Q: How does a small helical binder grip a surface where greasy side chains lie among charged ones? It has to bury the former without stranding the latter away from water.

A: That is the problem posed by this DUF1836 domain-containing protein from an unclassified Lactobacillus. Every structure and outcome here is a computed prediction, not an observation.

Q: These are the sequences.

Target: MSLPTWDELPNFDLYMDQIVTVVNDSTNPWGGEITSSMVNNYVKHKLLDSPQKKKYNRVHVAQLIFINLMKEIFSLDEIISLKEQFLVDSKIEDRYNGFIKIFNEQLVNSSDDVNDNLSDIFGQLSSVLIAKRQIKNLLQEPDLDS

Starting binder: MKKKKVTKKELIEVAAKAVKSGELPVSPDTTAREARRALYKAIRKKYGEPEDTLEFRILVKALVIMAFFFPGPS

The predicted pose of the binder on its target:
Amino acid sequence: MSLPTWDELPNFDLYMDQIVTVVNDSTNPWGGEITSSMVNNYVKHKLLDSPQKKKYNRVHVAQLIFINLMKEIFSLDEIISLKEQFLVDSKIEDRYNGFIKIFNEQLVNSSDDVNDNLSDIFGQLSSVLIAKRQIKNLLQEPDLDS
Amino acid sequence: MKKKKVTKKELIEVAAKAVKSGELPVSPDTTAREARRALYKAIRKKYGEPEDTLEFRILVKALVIMAFFFPGPS
Repeated sequence: MSLPTWDELPNFDLYMDQIVTVVNDSTNPWGGEITSSMVNNYVKHKLLDSPQKKKYNRVHVAQLIFINLMKEIFSLDEIISLKEQFLVDSKIEDRYNGFIKIFNEQLVNSSDDVNDNLSDIFGQLSSVLIAKRQIKNLLQEPDLDS
Repeated sequence: MKKKKVTKKELIEVAAKAVKSGELPVSPDTTAREARRALYKAIRKKYGEPEDTLEFRILVKALVIMAFFFPGPS
């Protein structure tokens, strides 16, 4: 299972409910669930481009796929900071395909060391996030975030 | 020498600088392994040998992915 490339993304405009479904389906099982409230929040904080007449296009799908994956590791503020520090001066298609290539390579077989038996980077990430949540629950503390 | 626990904030900063300087290659020919090794080298250069935790390894993989989505000027 792999993330869709740019050419595999919908090439037609989507309403809010459609883009939420497409992005959640495309990032399953790696990403968390995004909601319409989250999409609106990303637009408000200028992390996602504004829709035109309540319609979202392929660029928005690409941006949301990226955000949905990275929010499992980085806070919203950290993602915004990374966006600002990494100057973005190339076509979104090329940037997205580069990101997808690296992500998919790390899914298939991307061990860097002797003790890494996992071939799924977000399988590892999911396990870490689950363990962190379980530790928070054992300590009986509300969401600690960090 | 004792290994340093490099913070997430420090990793973000090192990755961003490495992309801008060309130390972390983000070309179409760059493999994930090459990019991770280049980032690890940049981390060692600035902070010395990092503490090699599961969280650290995951952050390195994630920052490599981030670098390809937000490359500097080509």

Each step alters the parent, the best binder so far. What comes of phenylalanine in place of Ile58, which touches target Leu125, with methionine in place of Phe69, which nestles among target Gln63, Phe66, Ile92, Tyr96 and Phe99?

A: The pair is inferior by the score, with no reliable binding pose. Methionine may fill that aromatic pocket poorly, but either substitution could be responsible.

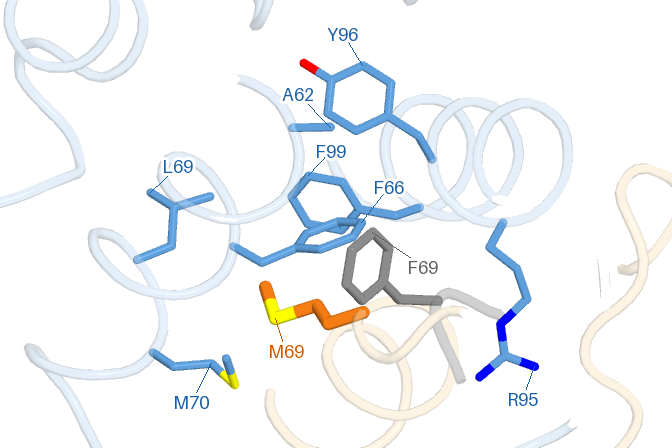
Methionine in place of Phe69 near target Phe66, Tyr96 and Phe99, with the old side chain gray, the new orange and target residues blue. Throughout, dashed lines are the polar contacts of just the one model drawn; only those that persist from model to model count as bonds in the text.

Q: And tyrosine in place of Ala15, which rests against target Phe86 from the binder's first helix?

A: By the score, it is inferior. Its placement is uncertain; the ring plausibly crowds a space that suits a methyl group.

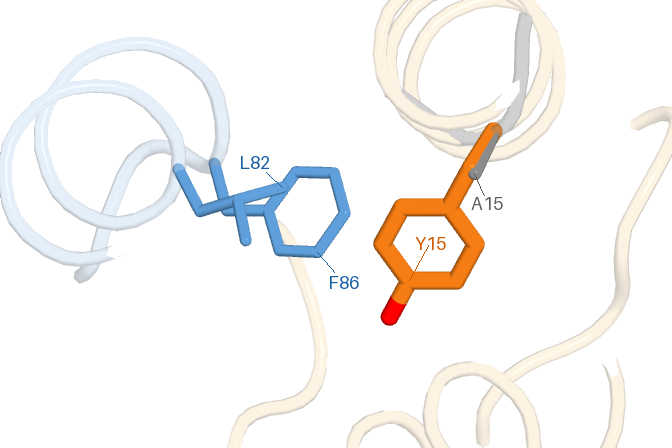
Tyrosine in place of Ala15, overlaid on the parent's pose near target Leu82 and Phe86.

Q: What about phenylalanine in place of Gly72, a loop residue grazing target Leu87?

A: That is inferior too. No trustworthy pose emerges, so contacts cannot say why.

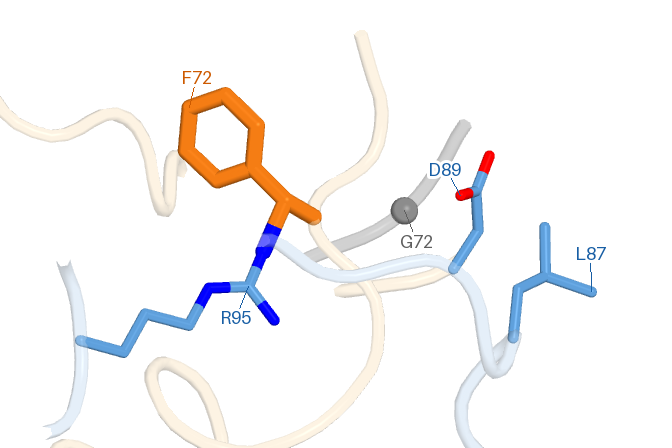
Phenylalanine in place of Gly72, near target Leu87, Asp89 and Arg95.

Q: Binder Lys8 pairs with target Glu78, touches Phe74 and hydrogen-bonds to Ile73's backbone. Suppose isoleucine stands in place of Lys8, tyrosine of Lys20, histidine of Arg36 and glutamine of Leu54? Arg36 bonds to target Gln106 and Asp112; Lys20 and Leu54 hardly reach the target.

A: The variant comes out inferior, its pose unresolved. Removing charged partners for the target's acids may contribute.

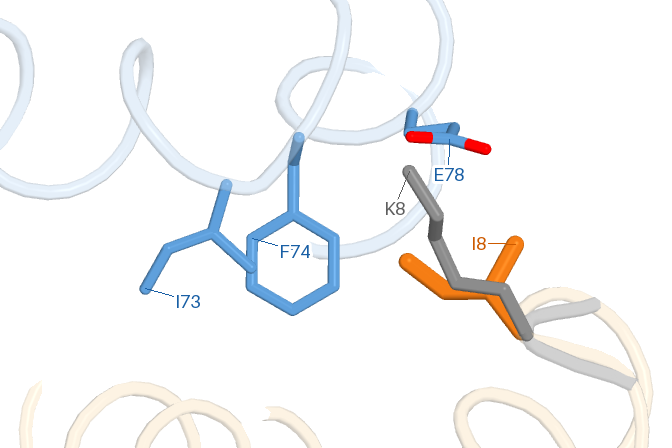
Isoleucine in place of Lys8, overlaid near target Ile73, Phe74 and Glu78.

Q: Take leucine in place of Ala16, tyrosine of Met66, leucine of Pro71 and tryptophan of Pro73. Met66 sits among target Phe66, Met70, Phe74 and Leu82, Ala16 meets Gln85 and Phe86, and the prolines lie near Leu87.

A: The score rates this inferior, and the docking is doubtful. Tyrosine may be too rigid for methionine's niche, though nothing isolates it.

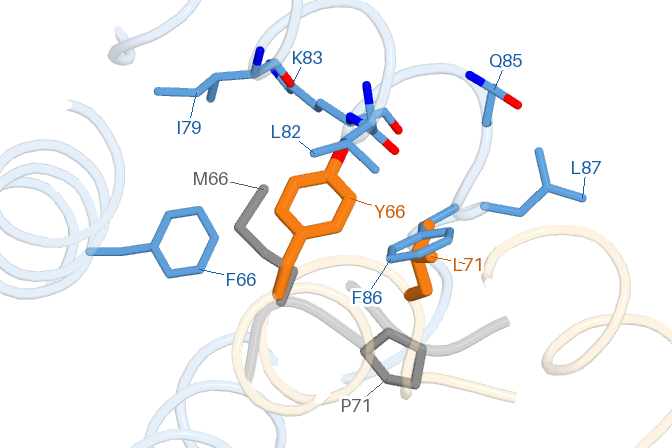
Tyrosine in place of Met66 and leucine of Pro71, overlaid near target Phe66, Leu82 and Phe86.

Q: How about arginine in place of Lys61, which contacts target Gln106 and Ile121, with glutamate in place of Phe69 in the aromatic pocket?

A: Far inferior by the score, without a dependable pose. Burying a carboxylate among rings is costly, making glutamate the likelier cause.

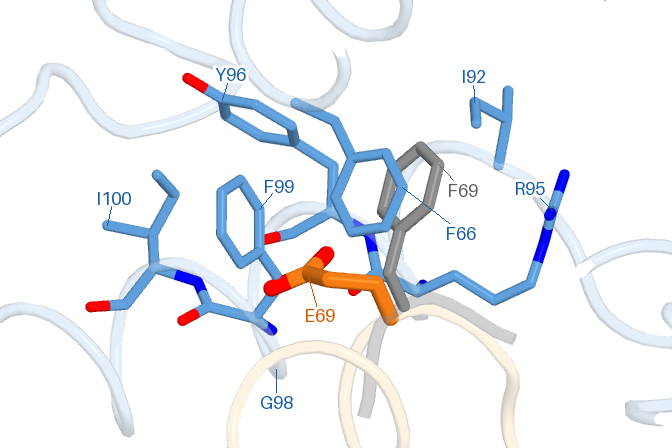
Glutamate in place of Phe69, overlaid near target Phe66, Tyr96 and Phe99.

Q: Now consider arginine in place of Lys8, proline of Lys20, valine of Arg57 and arginine of Phe68. Lys8 holds target Glu78, Phe68 covers Gly98 and Ile102, and the others only brush the target.

A: This set is far inferior and cannot be placed reliably. Proline may disrupt the first helix, and arginine at 68 puts charge against a nonpolar patch.

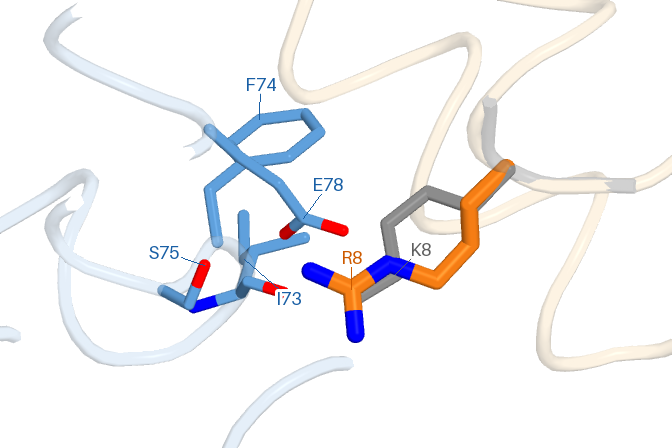
Arginine in place of Lys8, overlaid near target Phe74 and Glu78.

Q: In the binder's third helix, what of methionine in place of Ile65, which touches target Met70, Phe99, Phe103 and Phe122?

A: It is superior by the score and becomes the parent. Methionine keeps the phenylalanines and trades Met70 for Ile102; its flexible, unbranched chain probably fits between the rings better.

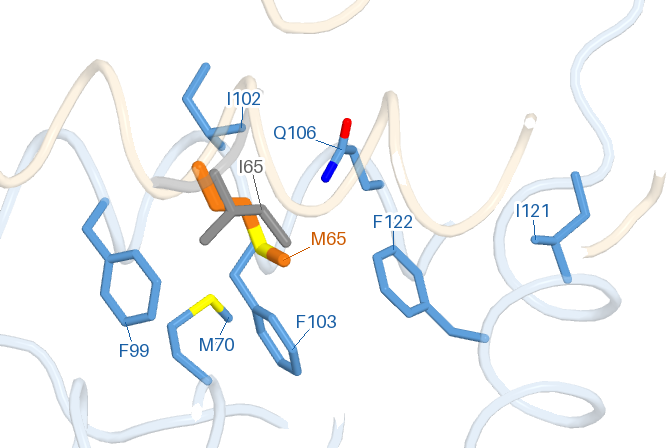
Methionine in place of Ile65, among target Phe99, Ile102, Phe103 and Phe122.

Q: And threonine alone in place of Lys8, the partner of target Glu78?

A: The result is far inferior, with no credible pose. Threonine is short and uncharged, so it presumably supplies neither the salt bridge nor the bond to target Ile73's backbone.

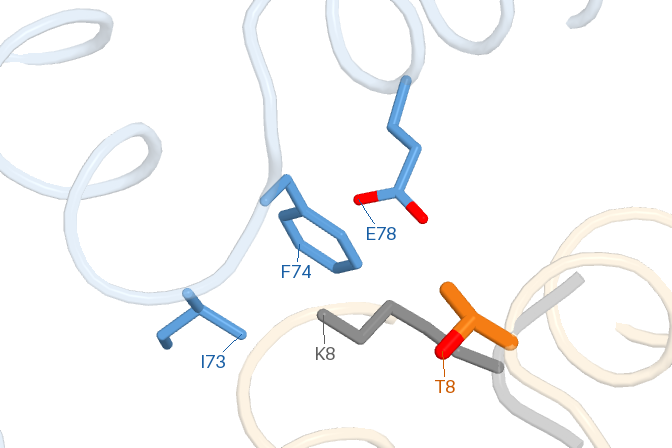
Threonine in place of Lys8, near target Ile73, Phe74 and Glu78.

Q: What about asparagine in place of Arg37, in the second helix, with no lasting target contact?

A: The score finds it superior, so it is kept. Asparagine makes no lasting contact either, and binder Ala67 leaves target Phe86; the contacts do not explain the gain.

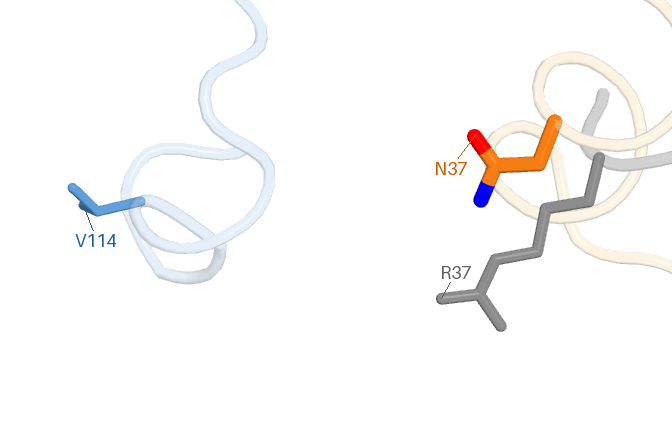
Asparagine in place of Arg37, with target Val114.

Q: Suppose glutamine goes in place of Lys20, alanine of Lys61, arginine of Leu63 and serine of Met66. Lys20 skims target Gln85, Lys61 touches Gln106, and the other two lean on Phe74 and Leu82.

A: That is far inferior, its pose uncertain. Arginine and serine probably strip nonpolar cover from this greasy patch, though the effects cannot be separated.

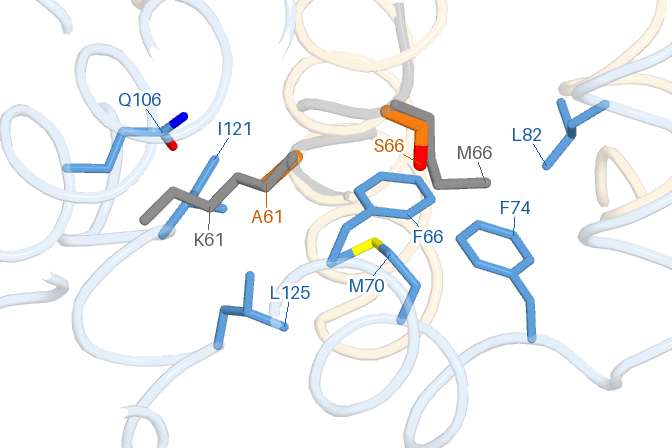
Serine in place of Met66 and alanine of Lys61, overlaid near target Phe66, Phe74 and Gln106.

Q: How does phenylalanine fare in place of Pro71, which now touches target Arg95 at the third helix's end?

A: It proves superior and is carried forward. The ring meets target Phe86, while binder Leu54, Met65 and Phe70 gain target Ile121, Met70 and Ile79, respectively. Added aromatic packing likely helps, although binder Phe69 loses packing against Arg95.

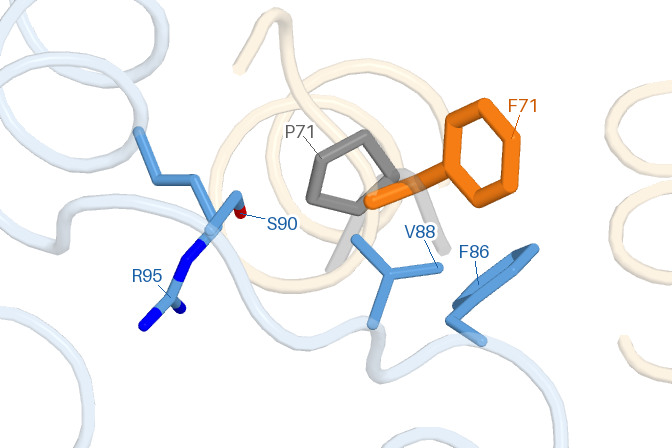
Phenylalanine in place of Pro71, near target Phe86, Val88 and Arg95.

Q: What of methionine in place of Leu63, against target Phe74 and Leu82, with tyrosine in place of Gly72, now skimming Ser90 and Arg95?

A: Together they are superior by the score, and both stay. Met63 retains only Leu82. Tyr72 lies against target Asp94, Arg95 and Gly98, its backbone bonding to Ser90, and binder Ser74 gains hydrogen bonds to Lys91's backbone and Asp94. The tail seems better anchored, but neither substitution is isolated. Phenylalanine at 72 lacked the hydroxyl and had a different parent, so either difference could matter.

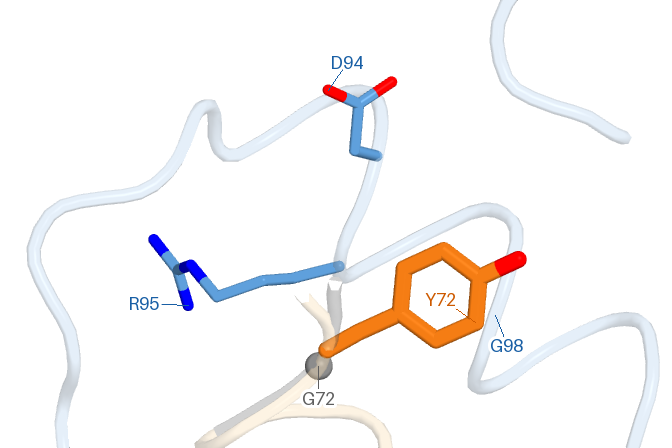
Tyrosine in place of Gly72, near target Asp94, Arg95 and Gly98.

Q: And methionine in place of Ala16, beside target Phe86?

A: It is about level by the score, so the parent stands. Methionine touches target Leu82 and Gln85 instead, apparently an even exchange.

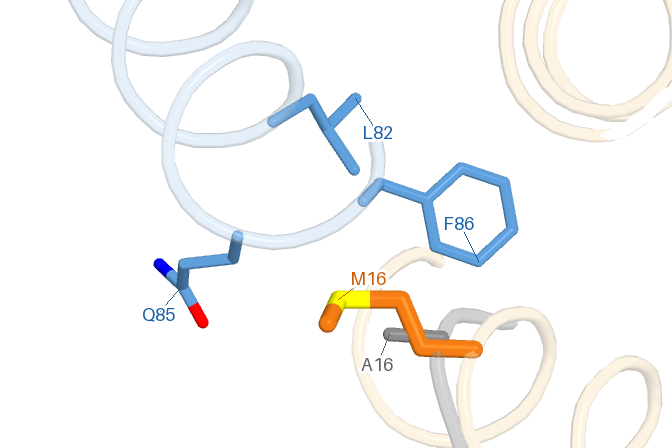
Methionine in place of Ala16, near target Leu82, Gln85 and Phe86.

Q: Consider valine in place of Ile12, proline of Lys20, valine of Ala32 and glutamine of Phe69. Ile12 touches target Phe74, Glu78 and Leu82, Lys20 grazes Gln85, Ala32 meets Ile102, Glu105 and Gln106, and Phe69 fills the aromatic pocket.

A: By the score, far inferior, and no pose is convincing. A polar amide in the pocket and proline in a helix are both plausible causes.

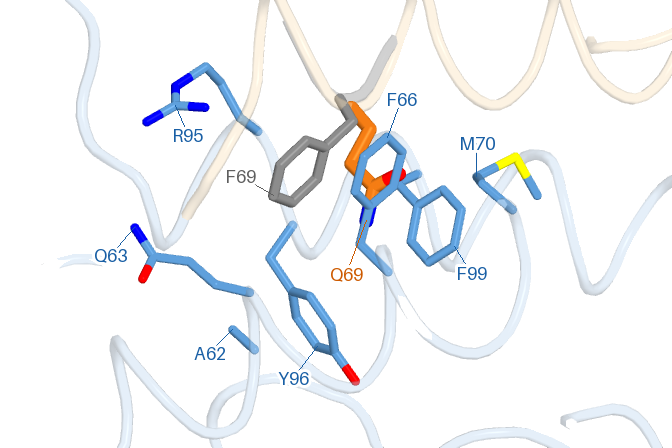
Glutamine in place of Phe69, overlaid near target Phe66, Tyr96 and Phe99.

Q: What about leucine in place of Phe70, which touches target Phe66, Leu82, Lys83, Phe86 and Leu87?

A: Leucine is inferior here. It keeps Leu82, Lys83 and a backbone bond to target Val88, but loses the rest, suggesting it underfills the space in this parent.

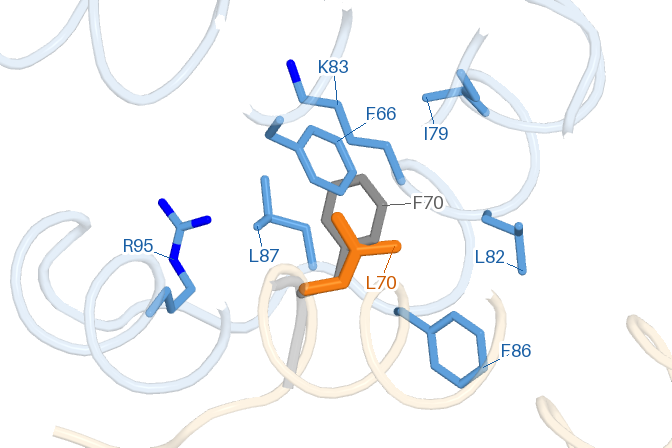
Leucine in place of Phe70, near target Phe66, Leu82 and Phe86.

Q: Take isoleucine in place of Ala16, tyrosine of Arg36, arginine of Lys61 and isoleucine of Phe69. Ala16 touches target Phe86, Arg36 and Lys61 bond to Gln106, and Phe69 occupies its pocket.

A: The combination is far inferior. Ile16 adds target Leu82 and Arg61 bonds to Asp116's backbone, but Tyr36 loses Gln106, and Ile69 loses Gln63, Ile92 and Tyr96. Binder Met66 and Phe70 also release target Phe66. A partly emptied pocket probably contributes.

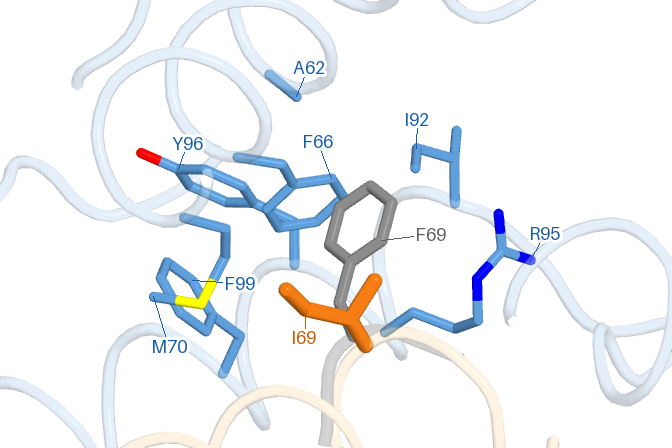
Isoleucine in place of Phe69, near target Phe66, Ile92, Tyr96 and Phe99.

Q: And glutamate in place of Asp29, a loop residue with no persistent target contact?

A: The score is essentially unchanged, and the parent remains. Glutamate also stays clear of the target. Binder Arg57 gains a salt bridge to target Asp116 while binder Phe70 loses Phe86, perhaps cancelling out.

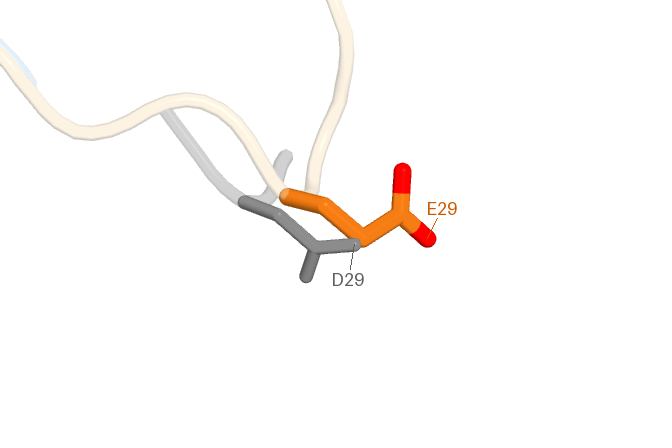
Glutamate in place of Asp29, with no target residue near enough to draw.

Q: What happens with methionine in place of Ala16, glutamate of Asp29, tryptophan of Phe69 and leucine of Phe70? Ala16 and Phe70 touch target Phe86, Asp29 is free, and Phe69 sits in the pocket.

A: This is superior by the score, and all are kept. Trp69 retains phenylalanine's partners, Met16 touches target Leu82 and Phe86, and Leu70 touches Leu82 and Leu87. Singly, the other substitutions were level or inferior, which points to the larger ring filling the pocket better. Tryptophan is never tested alone, however, and may depend on its smaller neighbor.

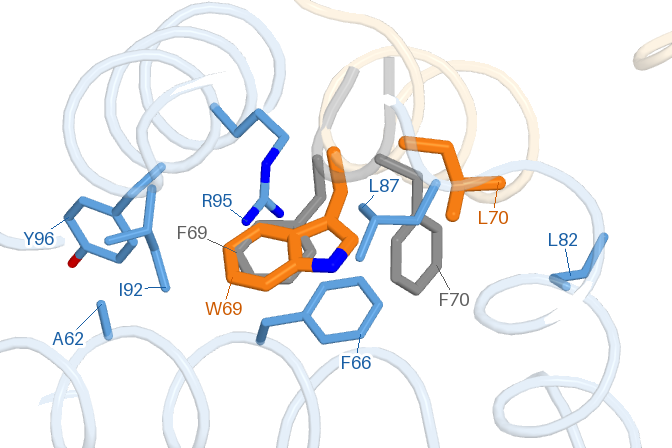
Tryptophan in place of Phe69 and leucine of Phe70, near target Phe66, Leu82 and Tyr96.

Q: Which design is best overall?

A: That last one, far superior to the start by the score, with a confidently predicted interface: MKKKKVTKKELIEVAMKAVKSGELPVSPETTAREARNALYKAIRKKYGEPEDTLEFRILVKAMVMMAFWLFYPS

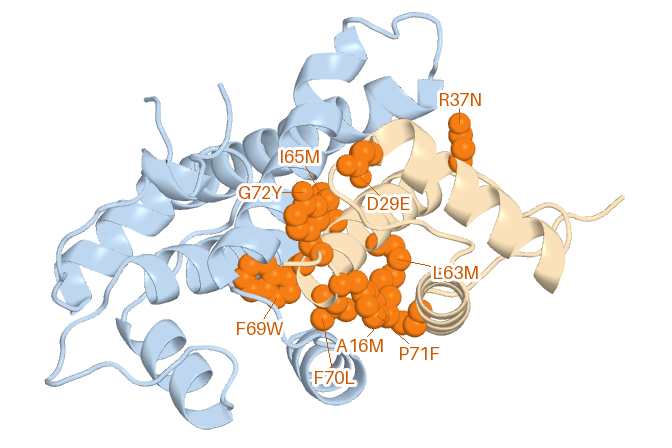
The final complex, target pale blue and binder pale orange, with side chains that differ from the start as orange spheres.

Q: What does this target want from a binder?

A: The predictions favor a nonpolar third helix with polar anchors around it. Binder position 69 suits a large aromatic against target Phe66, Tyr96 and Phe99. Methionine at 65 fits beside target Phe99 and Phe103, and phenylalanine at 71 beside Phe86. Positions 63, 66, 68 and 70 stay hydrophobic, though leucine at 70 is favored only in combination. At the edges, the predictions favor lysine at 8 for target Glu78 and, less certainly, arginine at 36 for Gln106 and tyrosine at 72 along Arg95.

They disfavor shortening Lys8 and putting a bulky ring at 15. On evidence from combined substitutions, they also argue against proline at 20 and against smaller, polar or charged residues in the aromatic pocket.